# Fitting an antibody to a patchwork of charge and grease

How do you bind a surface where positive charges, negative charges and hydrophobic side chains sit close together? Covering a charged group strips away its water, and a partner that attracts one residue may repel the next. That is the problem posed by this site on a KTSC domain-containing protein from Roseobacteraceae.

The target sequence is: MIDIKIIESPLSQSVTVEGHRFNIQIYRGQETSWTLEIVNSNGTSFVWDELFQTGKDALRAALADFKNSQLKIF

The starting binder, an antibody Fv, is: VH: QVQLVQSGAEVKKPGASVKVSCKGSGYTLINDVIHWVRQAPGQRLEWIGEITPADGEIYYNQKFKGRVTLTVDISASTAYMELSSLRSEDTAVYYCARTPLFSPTGDLLLVWGQGTLVTVSS VL: DVVMTQSPLSLPVTPGEPASISCRSSQSLQNSRGNNFLNWYLQKPGQSPQLLIYGASNRASGVPDRFSGSGSGTDFTLKISRVEAEDVGVYYCMQYRQRPYTFGQGTKVEIK

Predicted structure:
Amino acid sequence: MIDIKIIESPLSQSVTVEGHRFNIQIYRGQETSWTLEIVNSNGTSFVWDELFQTGKDALRAALADFKNSQLKIF
Amino acid sequence: QVQLVQSGAEVKKPGASVKVSCKGSGYTLINDVIHWVRQAPGQRLEWIGEITPADGEIYYNQKFKGRVTLTVDISASTAYMELSSLRSEDTAVYYCARTPLFSPTGDLLLVWGQGTLVTVSS
Amino acid sequence: DVVMTQSPLSLPVTPGEPASISCRSSQSLQNSRGNNFLNWYLQKPGQSPQLLIYGASNRASGVPDRFSGSGSGTDFTLKISRVEAEDVGVYYCMQYRQRPYTFGQGTKVEIK
Repeated sequence: MIDIKIIESPLSQSVTVEGHRFNIQIYRGQETSWTLEIVNSNGTSFVWDELFQTGKDALRAALADFKNSQLKIF
Repeated sequence: QVQLVQSGAEVKKPGASVKVSCKGSGYTLINDVIHWVRQAPGQRLEWIGEITPADGEIYYNQKFKGRVTLTVDISASTAYMELSSLRSEDTAVYYCARTPLFSPTGDLLLVWGQGTLVTVSS
Repeated sequence: DVVMTQSPLSLPVTPGEPASISCRSSQSLQNSRGNNFLNWYLQKPGQSPQLLIYGASNRASGVPDRFSGSGSGTDFTLKISRVEAEDVGVYYCMQYRQRPYTFGQGTKVEIK
């Protein structure tokens, strides 16, 4: 386990989409790009396999997924 | 409803600088990404850069080689773009545009200012 | 930079007829989840651009349902099912998959 401080984006947030609660978690290491993770109301985690140049790119990817995908995947 | 009101037209000589303002009417800019886009006569739209007040991120199109500076004065609800070392090919209409940061729809460049004509001539 | 190429560059139309505009990117605009980062804008004469379609296929608020967007990856299409006089202007596609964000050349739609 690497002892590196995780930097949380101020853009991390909870959202409600069609009656379902999701936590959008955007974080990085000190020298990494941003990781996007979505946690559903059951605690199941979905982590994107790509990293994002900016916190807002990560947020946009999450919102695009909520808009264009069936929410059952989360 | 939400409007972006830009400063007036400017005429500049080559080598000068210009600072264009973009004021958000009736709201604060803290929850936006503010973009700057220009359109030279007869040319396509060109993205200059963006500033995100909520997390402090600023990104520039490298074409401008450090000539552009984006800032925001939250208390005045005003964004600024300063372009230095002006050249004749910088003659264009300069637009600000906003993207709501926390919109569930993710609309990019949703609201545009009216544009500011900057003319660079000797 | 991602190069965006529109066709046609000029599109004279008869009112009531359909119109179709193509946009092609030099790189895929699709992420690993299948979402496409492509928007369409209309710039009416003497006005600032306005958002029509975001994410390839989603109409912006207030945009009439005669406008629709489709496509994925590198090939995208904007369709107007029945052109009206108020639809004249220059249509632009824009990619926001990667910085710098880039626009197509524009397609001028005019009544013939």

All structures and outcomes here are computed predictions, and none has been tested by experiment. Binder residues carry H: for the heavy chain or L: for the light chain, while target residues have no prefix. Numbering runs sequentially along each chain. Each round alters the parent sequence, meaning the best design so far.

## 1. H:A54K and H:G106L

Should we expect H:A54K with H:G106L to leave binding intact, or change it? Change it, for the better, according to the prediction.

Both small residues only graze the target. Now H:K54 in CDR-H2 rests against L11, and H:L106 in CDR-H3 against R60 and L63. The longer side chains plausibly fill empty space, though either could be responsible. Both changes carry forward.

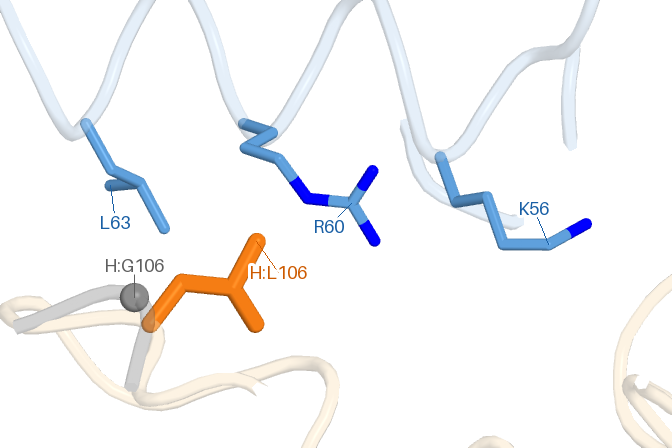
H:G106L beside K56, R60 and L63, with the old side chain gray, the new one orange and target residues blue. In every panel, a dashed line is a polar contact in that particular model; the text counts only contacts that most of the models share.

## 2. H:T99E

Does the H:T99E variant still hold onto the target as well as before? Yes, and it is predicted to hold far better.

This CDR-H3 threonine has no lasting contact, whereas glutamate forms salt bridges with K56 and R60, a helical turn apart. Pairing with both charges apparently outweighs the loss of other contacts, including a hydrogen bond from H:T52 to K56. The change joins the parent sequence.

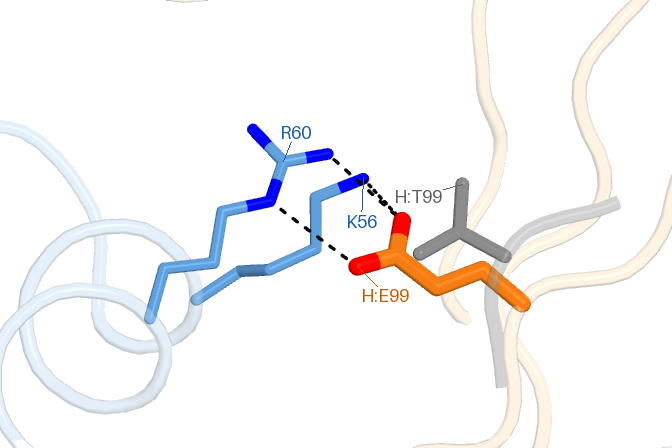
H:T99E with K56 and R60.

## 3. H:D55S

Is the H:D55S variant predicted to bind more strongly? No, it appears to bind more weakly.

The CDR-H2 aspartate lies against P10, while serine meets L11 instead. Farther off, H:L106 leaves V17 and F66, and H:D107 loses its salt bridge to K67, so the cost may be indirect. The aspartate stays.

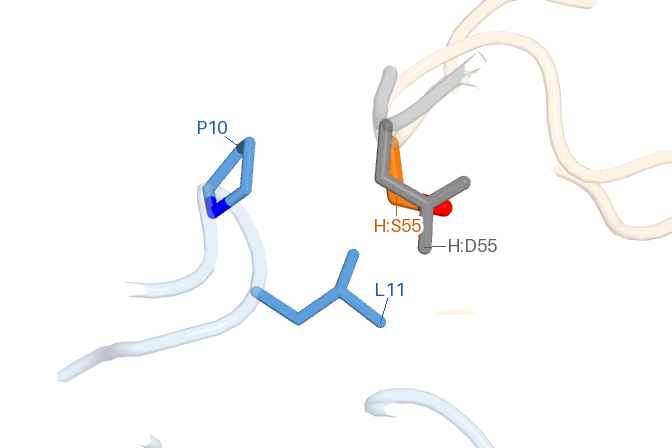
H:D55S with P10 and L11.

## 4. H:L101I and L:F37L

Would H:L101I with L:F37L leave binding intact, or change it? Predicted binding changes for the worse.

Isoleucine keeps the contact H:L101 makes with L11, but loses L59 and a backbone hydrogen bond to Q13. The ring of L:F37 covers R60 and A64, which leucine fails to hold. Shape seems to matter even among hydrophobic residues, and neither change is kept.

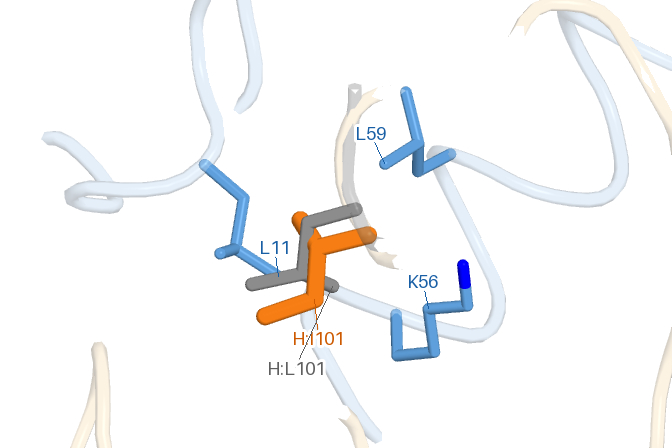
H:L101I with L11, K56 and L59.

## 5. H:V33K

Does H:V33K hold on as well as the parent sequence? No, its modelled hold is far weaker.

Both residues touch K56 from CDR-H1, but lysine brings a positive charge toward another lysine. Repulsion is a likely cause, and H:K54 and H:L106 also lose packing. The change is dropped.

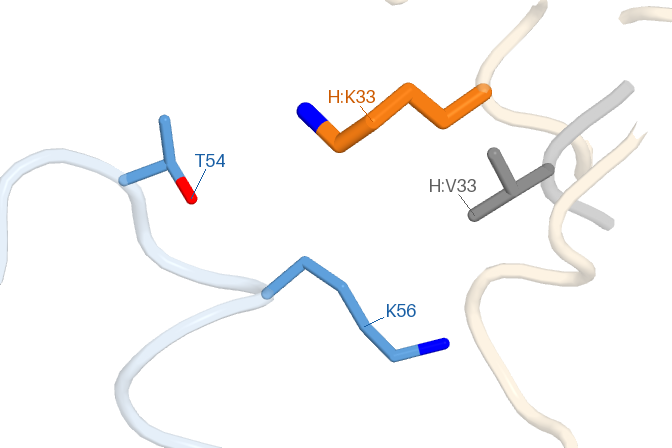
H:V33K with T54 and K56.

## 6. H:F102L and L:R99L

Is H:F102L with L:R99L predicted to strengthen binding? No, binding appears much weaker.

H:F102 lies against Q13, but its replacement finds no stable partner. In CDR-L3, leucine reaches Q53 and removes a positive charge near K56 and R60, yet sacrifices the salt bridge from L:R99 to D57. Either loss could matter, and the parent sequence stands.

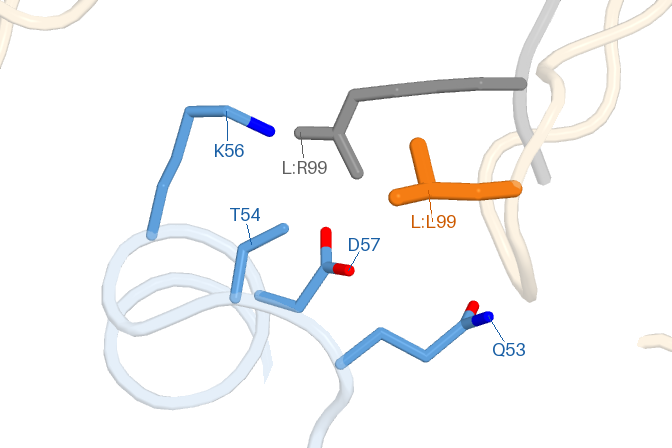
L:R99L with Q53, T54, K56 and D57.

## 7. H:V33A and L:R97K

Should we expect H:V33A with L:R97K to alter binding? Yes, for the better, in the prediction.

Alanine still touches K56. H:L101 now meets K56 too, while H:F102 takes over its contact with L11. Neither L:R97 in the parent sequence nor the new lysine holds the target steadily. Alanine may give CDR-H3 room to settle, but its effect is not isolated. Both changes carry forward.

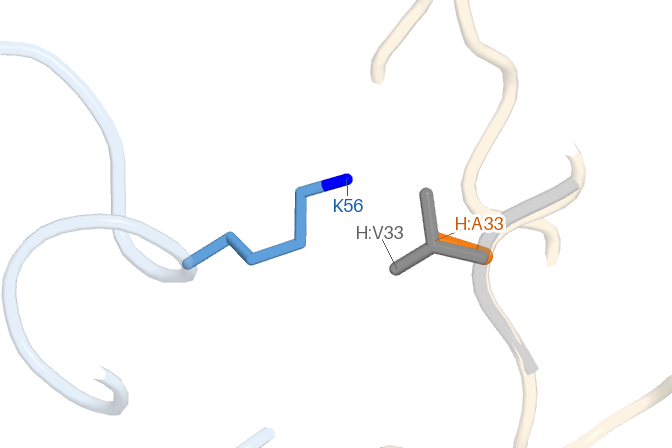
H:V33A with K56.

## 8. L:N35I

Does the L:N35I variant keep its grip? No, it is predicted to hold far less well.

This CDR-L1 asparagine sits against A64 and hydrogen bonds to D65 and N68. Isoleucine keeps the packing, but its side chain cannot make those bonds. The binder shifts, L:F37 leaves R60 and A64, and heavy-chain residues meet F74. The amide probably helps anchor the pose, and it stays.

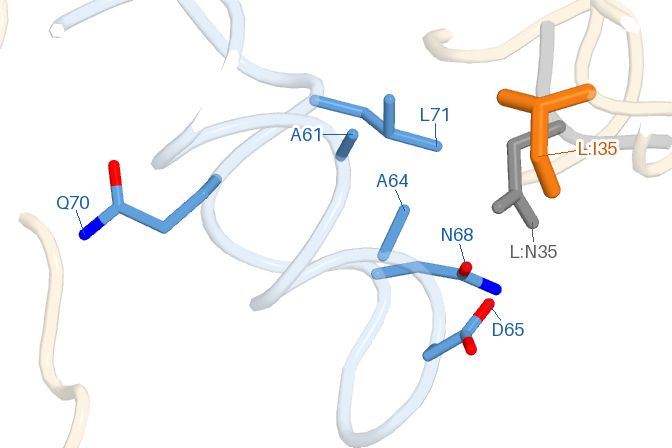
L:N35I with A61, A64, D65, N68, Q70 and L71.

## 9. H:H35A and H:D55Y

Is H:H35A with H:D55Y predicted to bind more strongly? No, it appears to bind far more weakly.

Alanine loses the histidine's glancing contact with K56 and R60. Tyrosine keeps P10 and adds L11, as H:K54 loses L11. These modest differences do not explain so large a drop. Both changes are discarded.

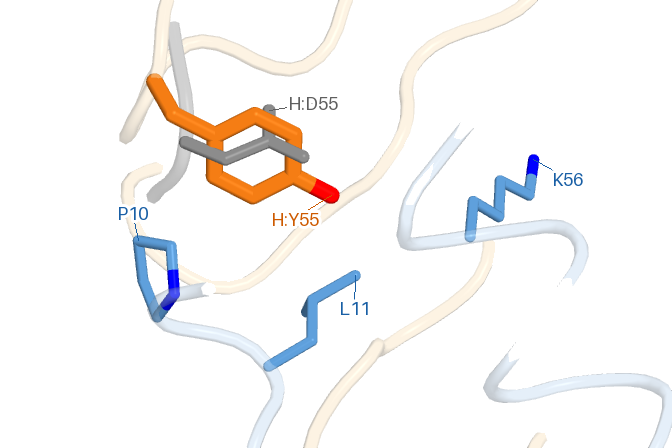
H:D55Y with P10, L11 and K56.

## 10. H:L110I and L:R99Y

Will H:L110I with L:R99Y leave binding intact? No, computed binding becomes much worse.

Neither residue at H:110 engages the target steadily. Tyrosine at L:99 only brushes the region around D57, giving up the arginine's salt bridge, and H:E99 loses its bridge to K56. A disrupted charge network is the likely cost, so the parent sequence stands.

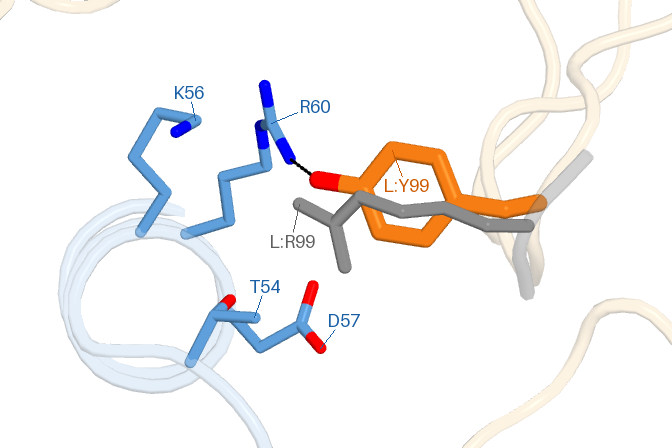
L:R99Y with T54, K56, D57 and R60.

## 11. H:E99S

Does the H:E99S variant hold on as well as before? No, its predicted hold is far weaker.

Serine is short and neutral, and the salt bridges to K56 and R60 vanish. Like threonine earlier, it makes no lasting contact, which suggests that a hydroxyl cannot replace the reach and charge of glutamate. H:E99 stays.

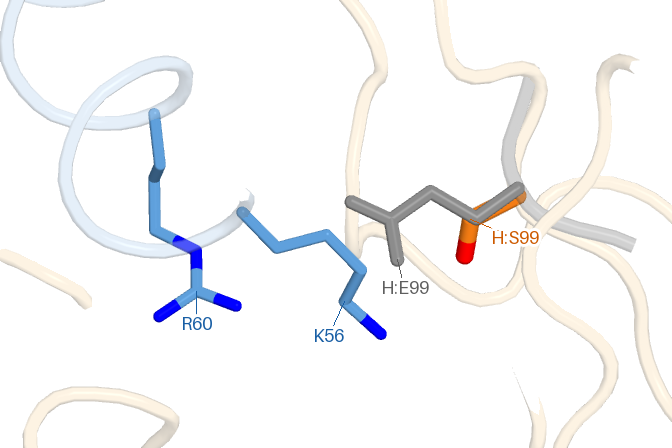
H:E99S with K56 and R60.

## 12. L:Y96Q and L:R99S

Are L:Y96Q and L:R99S together predicted to tighten binding? No, they appear to weaken it greatly.

L:Y96 lies against R60, which glutamine scarcely reaches. Serine loses the bridge to D57, and H:E99 again loses its bridge to K56. Both changes seem to withdraw support from the same charged patch, and neither is kept.

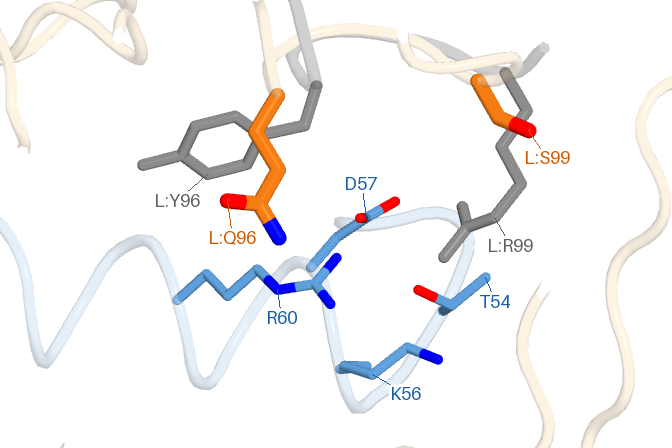
L:R99S and L:Y96Q with T54, K56, D57 and R60.

## 13. H:E50W and L:N31Y

Should we expect H:E50W with L:N31Y to preserve binding, or change it? Change it, much for the worse, by prediction.

Tryptophan trades the salt bridge from H:E50 to K56 for packing against T54 and K56. Where L:N31 merely grazes A61, tyrosine contacts A61 and F52 and hydrogen bonds to the target's E50. The added contacts may not repay the lost charge pair. Both changes are dropped.

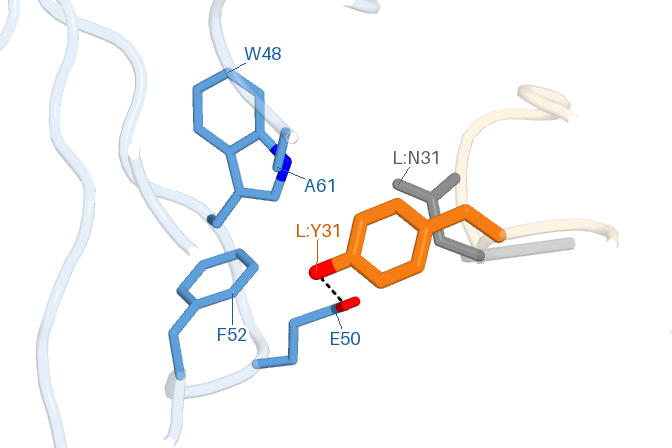
L:N31Y with the target's W48, E50, F52 and A61.

## 14. L:R99Y

Does L:R99Y alone hold on as well as the parent sequence? No, it is predicted to hold less well.

Tyrosine rests against T54 and D57 but cannot form a salt bridge. Arginine thus seems worth keeping despite the nearby K56 and R60, and it stays. The drop is smaller than in round 10, suggesting that H:L110I adds a cost there.

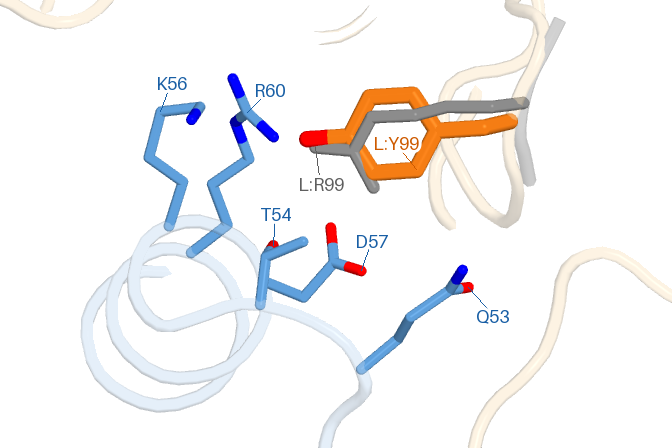
L:R99Y with Q53, T54, K56, D57 and R60.

## 15. L:N35I and L:N58I

Is L:N35I with L:N58I predicted to bind more strongly? No, it appears far weaker.

The hydrogen bonds to D65 and N68 disappear again. In CDR-L2, L:N58 lies against K67, whereas isoleucine only skims Q70. Given round 8, L:N35I could account for the drop alone. Both asparagines stay.

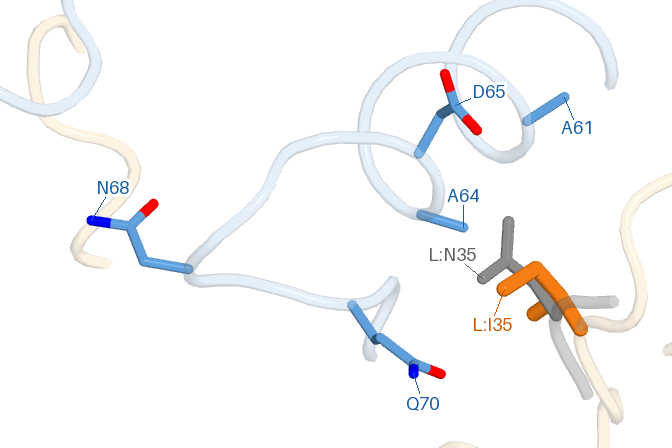
L:N35I with A61, A64, D65, N68 and Q70.

## 16. H:K54Y and L:N58Q

Would H:K54Y with L:N58Q leave binding as it is? No, modelled binding falls sharply.

H:K54 spans P10 and L11, while tyrosine keeps only P10. Glutamine, though longer than L:N58, makes only slight contact with K67 and N68. Looser packing at either position may be to blame, and neither change is kept.

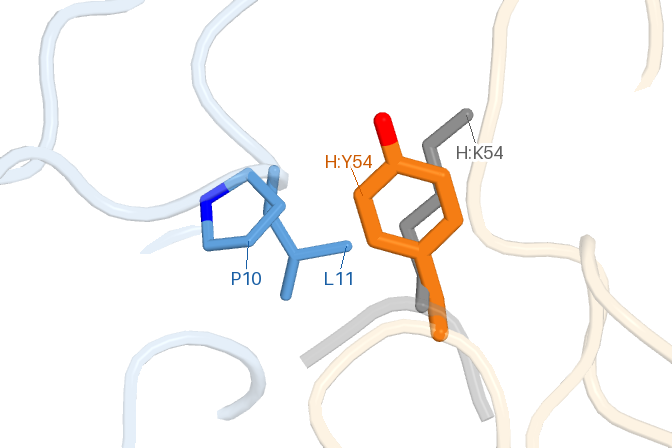
H:K54Y with P10 and L11.

## 17. H:F102Q and L:Y96R

Does H:F102Q with L:Y96R hold on as well as before? No, its predicted grip is weaker.

Glutamine exchanges the ring's packing against L11 and Q13 for a hydrogen bond to Q13. Arginine replaces the tyrosine's contact with R60 by a nearby like charge. Lost aromatic surface and repulsion are both plausible causes. The parent sequence stands.

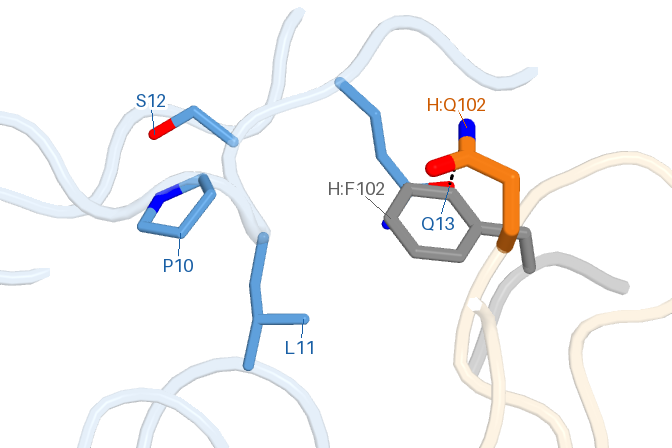
H:F102Q with P10, L11, S12 and Q13.

## 18. H:D55K and L:N58Q

Is H:D55K with L:N58Q predicted to improve binding? No, binding appears far weaker.

Lysine still touches P10, but its neighbour H:K54 loses L11, and glutamine again loosens the contact with K67. Because round 16 also includes L:N58Q, that change is a suspect, although it is never tested alone. Both changes are discarded.

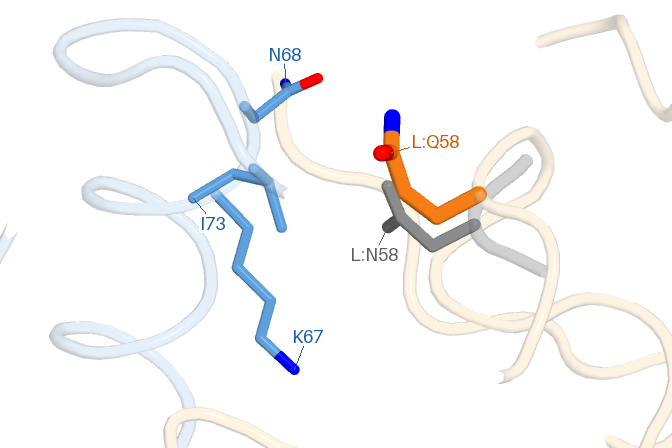
L:N58Q with K67, N68 and I73.

## What this target wants from a binder

The best design comes from round 7 and carries H:V33A, H:A54K, H:T99E, H:G106L and L:R97K. It is predicted to bind far better than the start, with a confidently modelled interface.

Its sequence is: VH: QVQLVQSGAEVKKPGASVKVSCKGSGYTLINDAIHWVRQAPGQRLEWIGEITPKDGEIYYNQKFKGRVTLTVDISASTAYMELSSLRSEDTAVYYCAREPLFSPTLDLLLVWGQGTLVTVSS VL: DVVMTQSPLSLPVTPGEPASISCRSSQSLQNSRGNNFLNWYLQKPGQSPQLLIYGASNRASGVPDRFSGSGSGTDFTLKISRVEAEDVGVYYCMQYKQRPYTFGQGTKVEIK

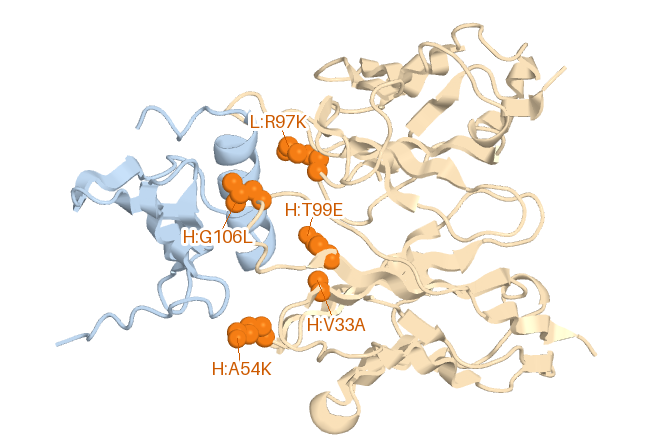
The final complex, with the target pale blue, the binder pale orange and side chains that differ from the start as orange spheres.

Above all, the predictions favor matching the polar groups along the target's helix. The clearest cases are glutamate at H:99 for K56 and R60, arginine at L:99 for D57, and asparagine at L:35 for D65 and N68. H:E50, H:D107 and L:R33 add modelled salt bridges to K56, K67 and D65, respectively.

Around that core, they favor close packing, though the evidence comes mostly from paired changes. H:K54 and H:D55 cover the loop at P10, leucines at H:101 and H:106 meet hydrophobic patches, and L:N58 rests against K67. Aromatic rings suit H:102, beside L11 and Q13, and L:37 and L:96, beside R60. A small, neutral residue suits H:33.

The predictions argue against adding positive charge beside K56 or R60, shrinking those aromatic side chains, or trading the helix's salt bridges and hydrogen bonds for hydrophobic bulk.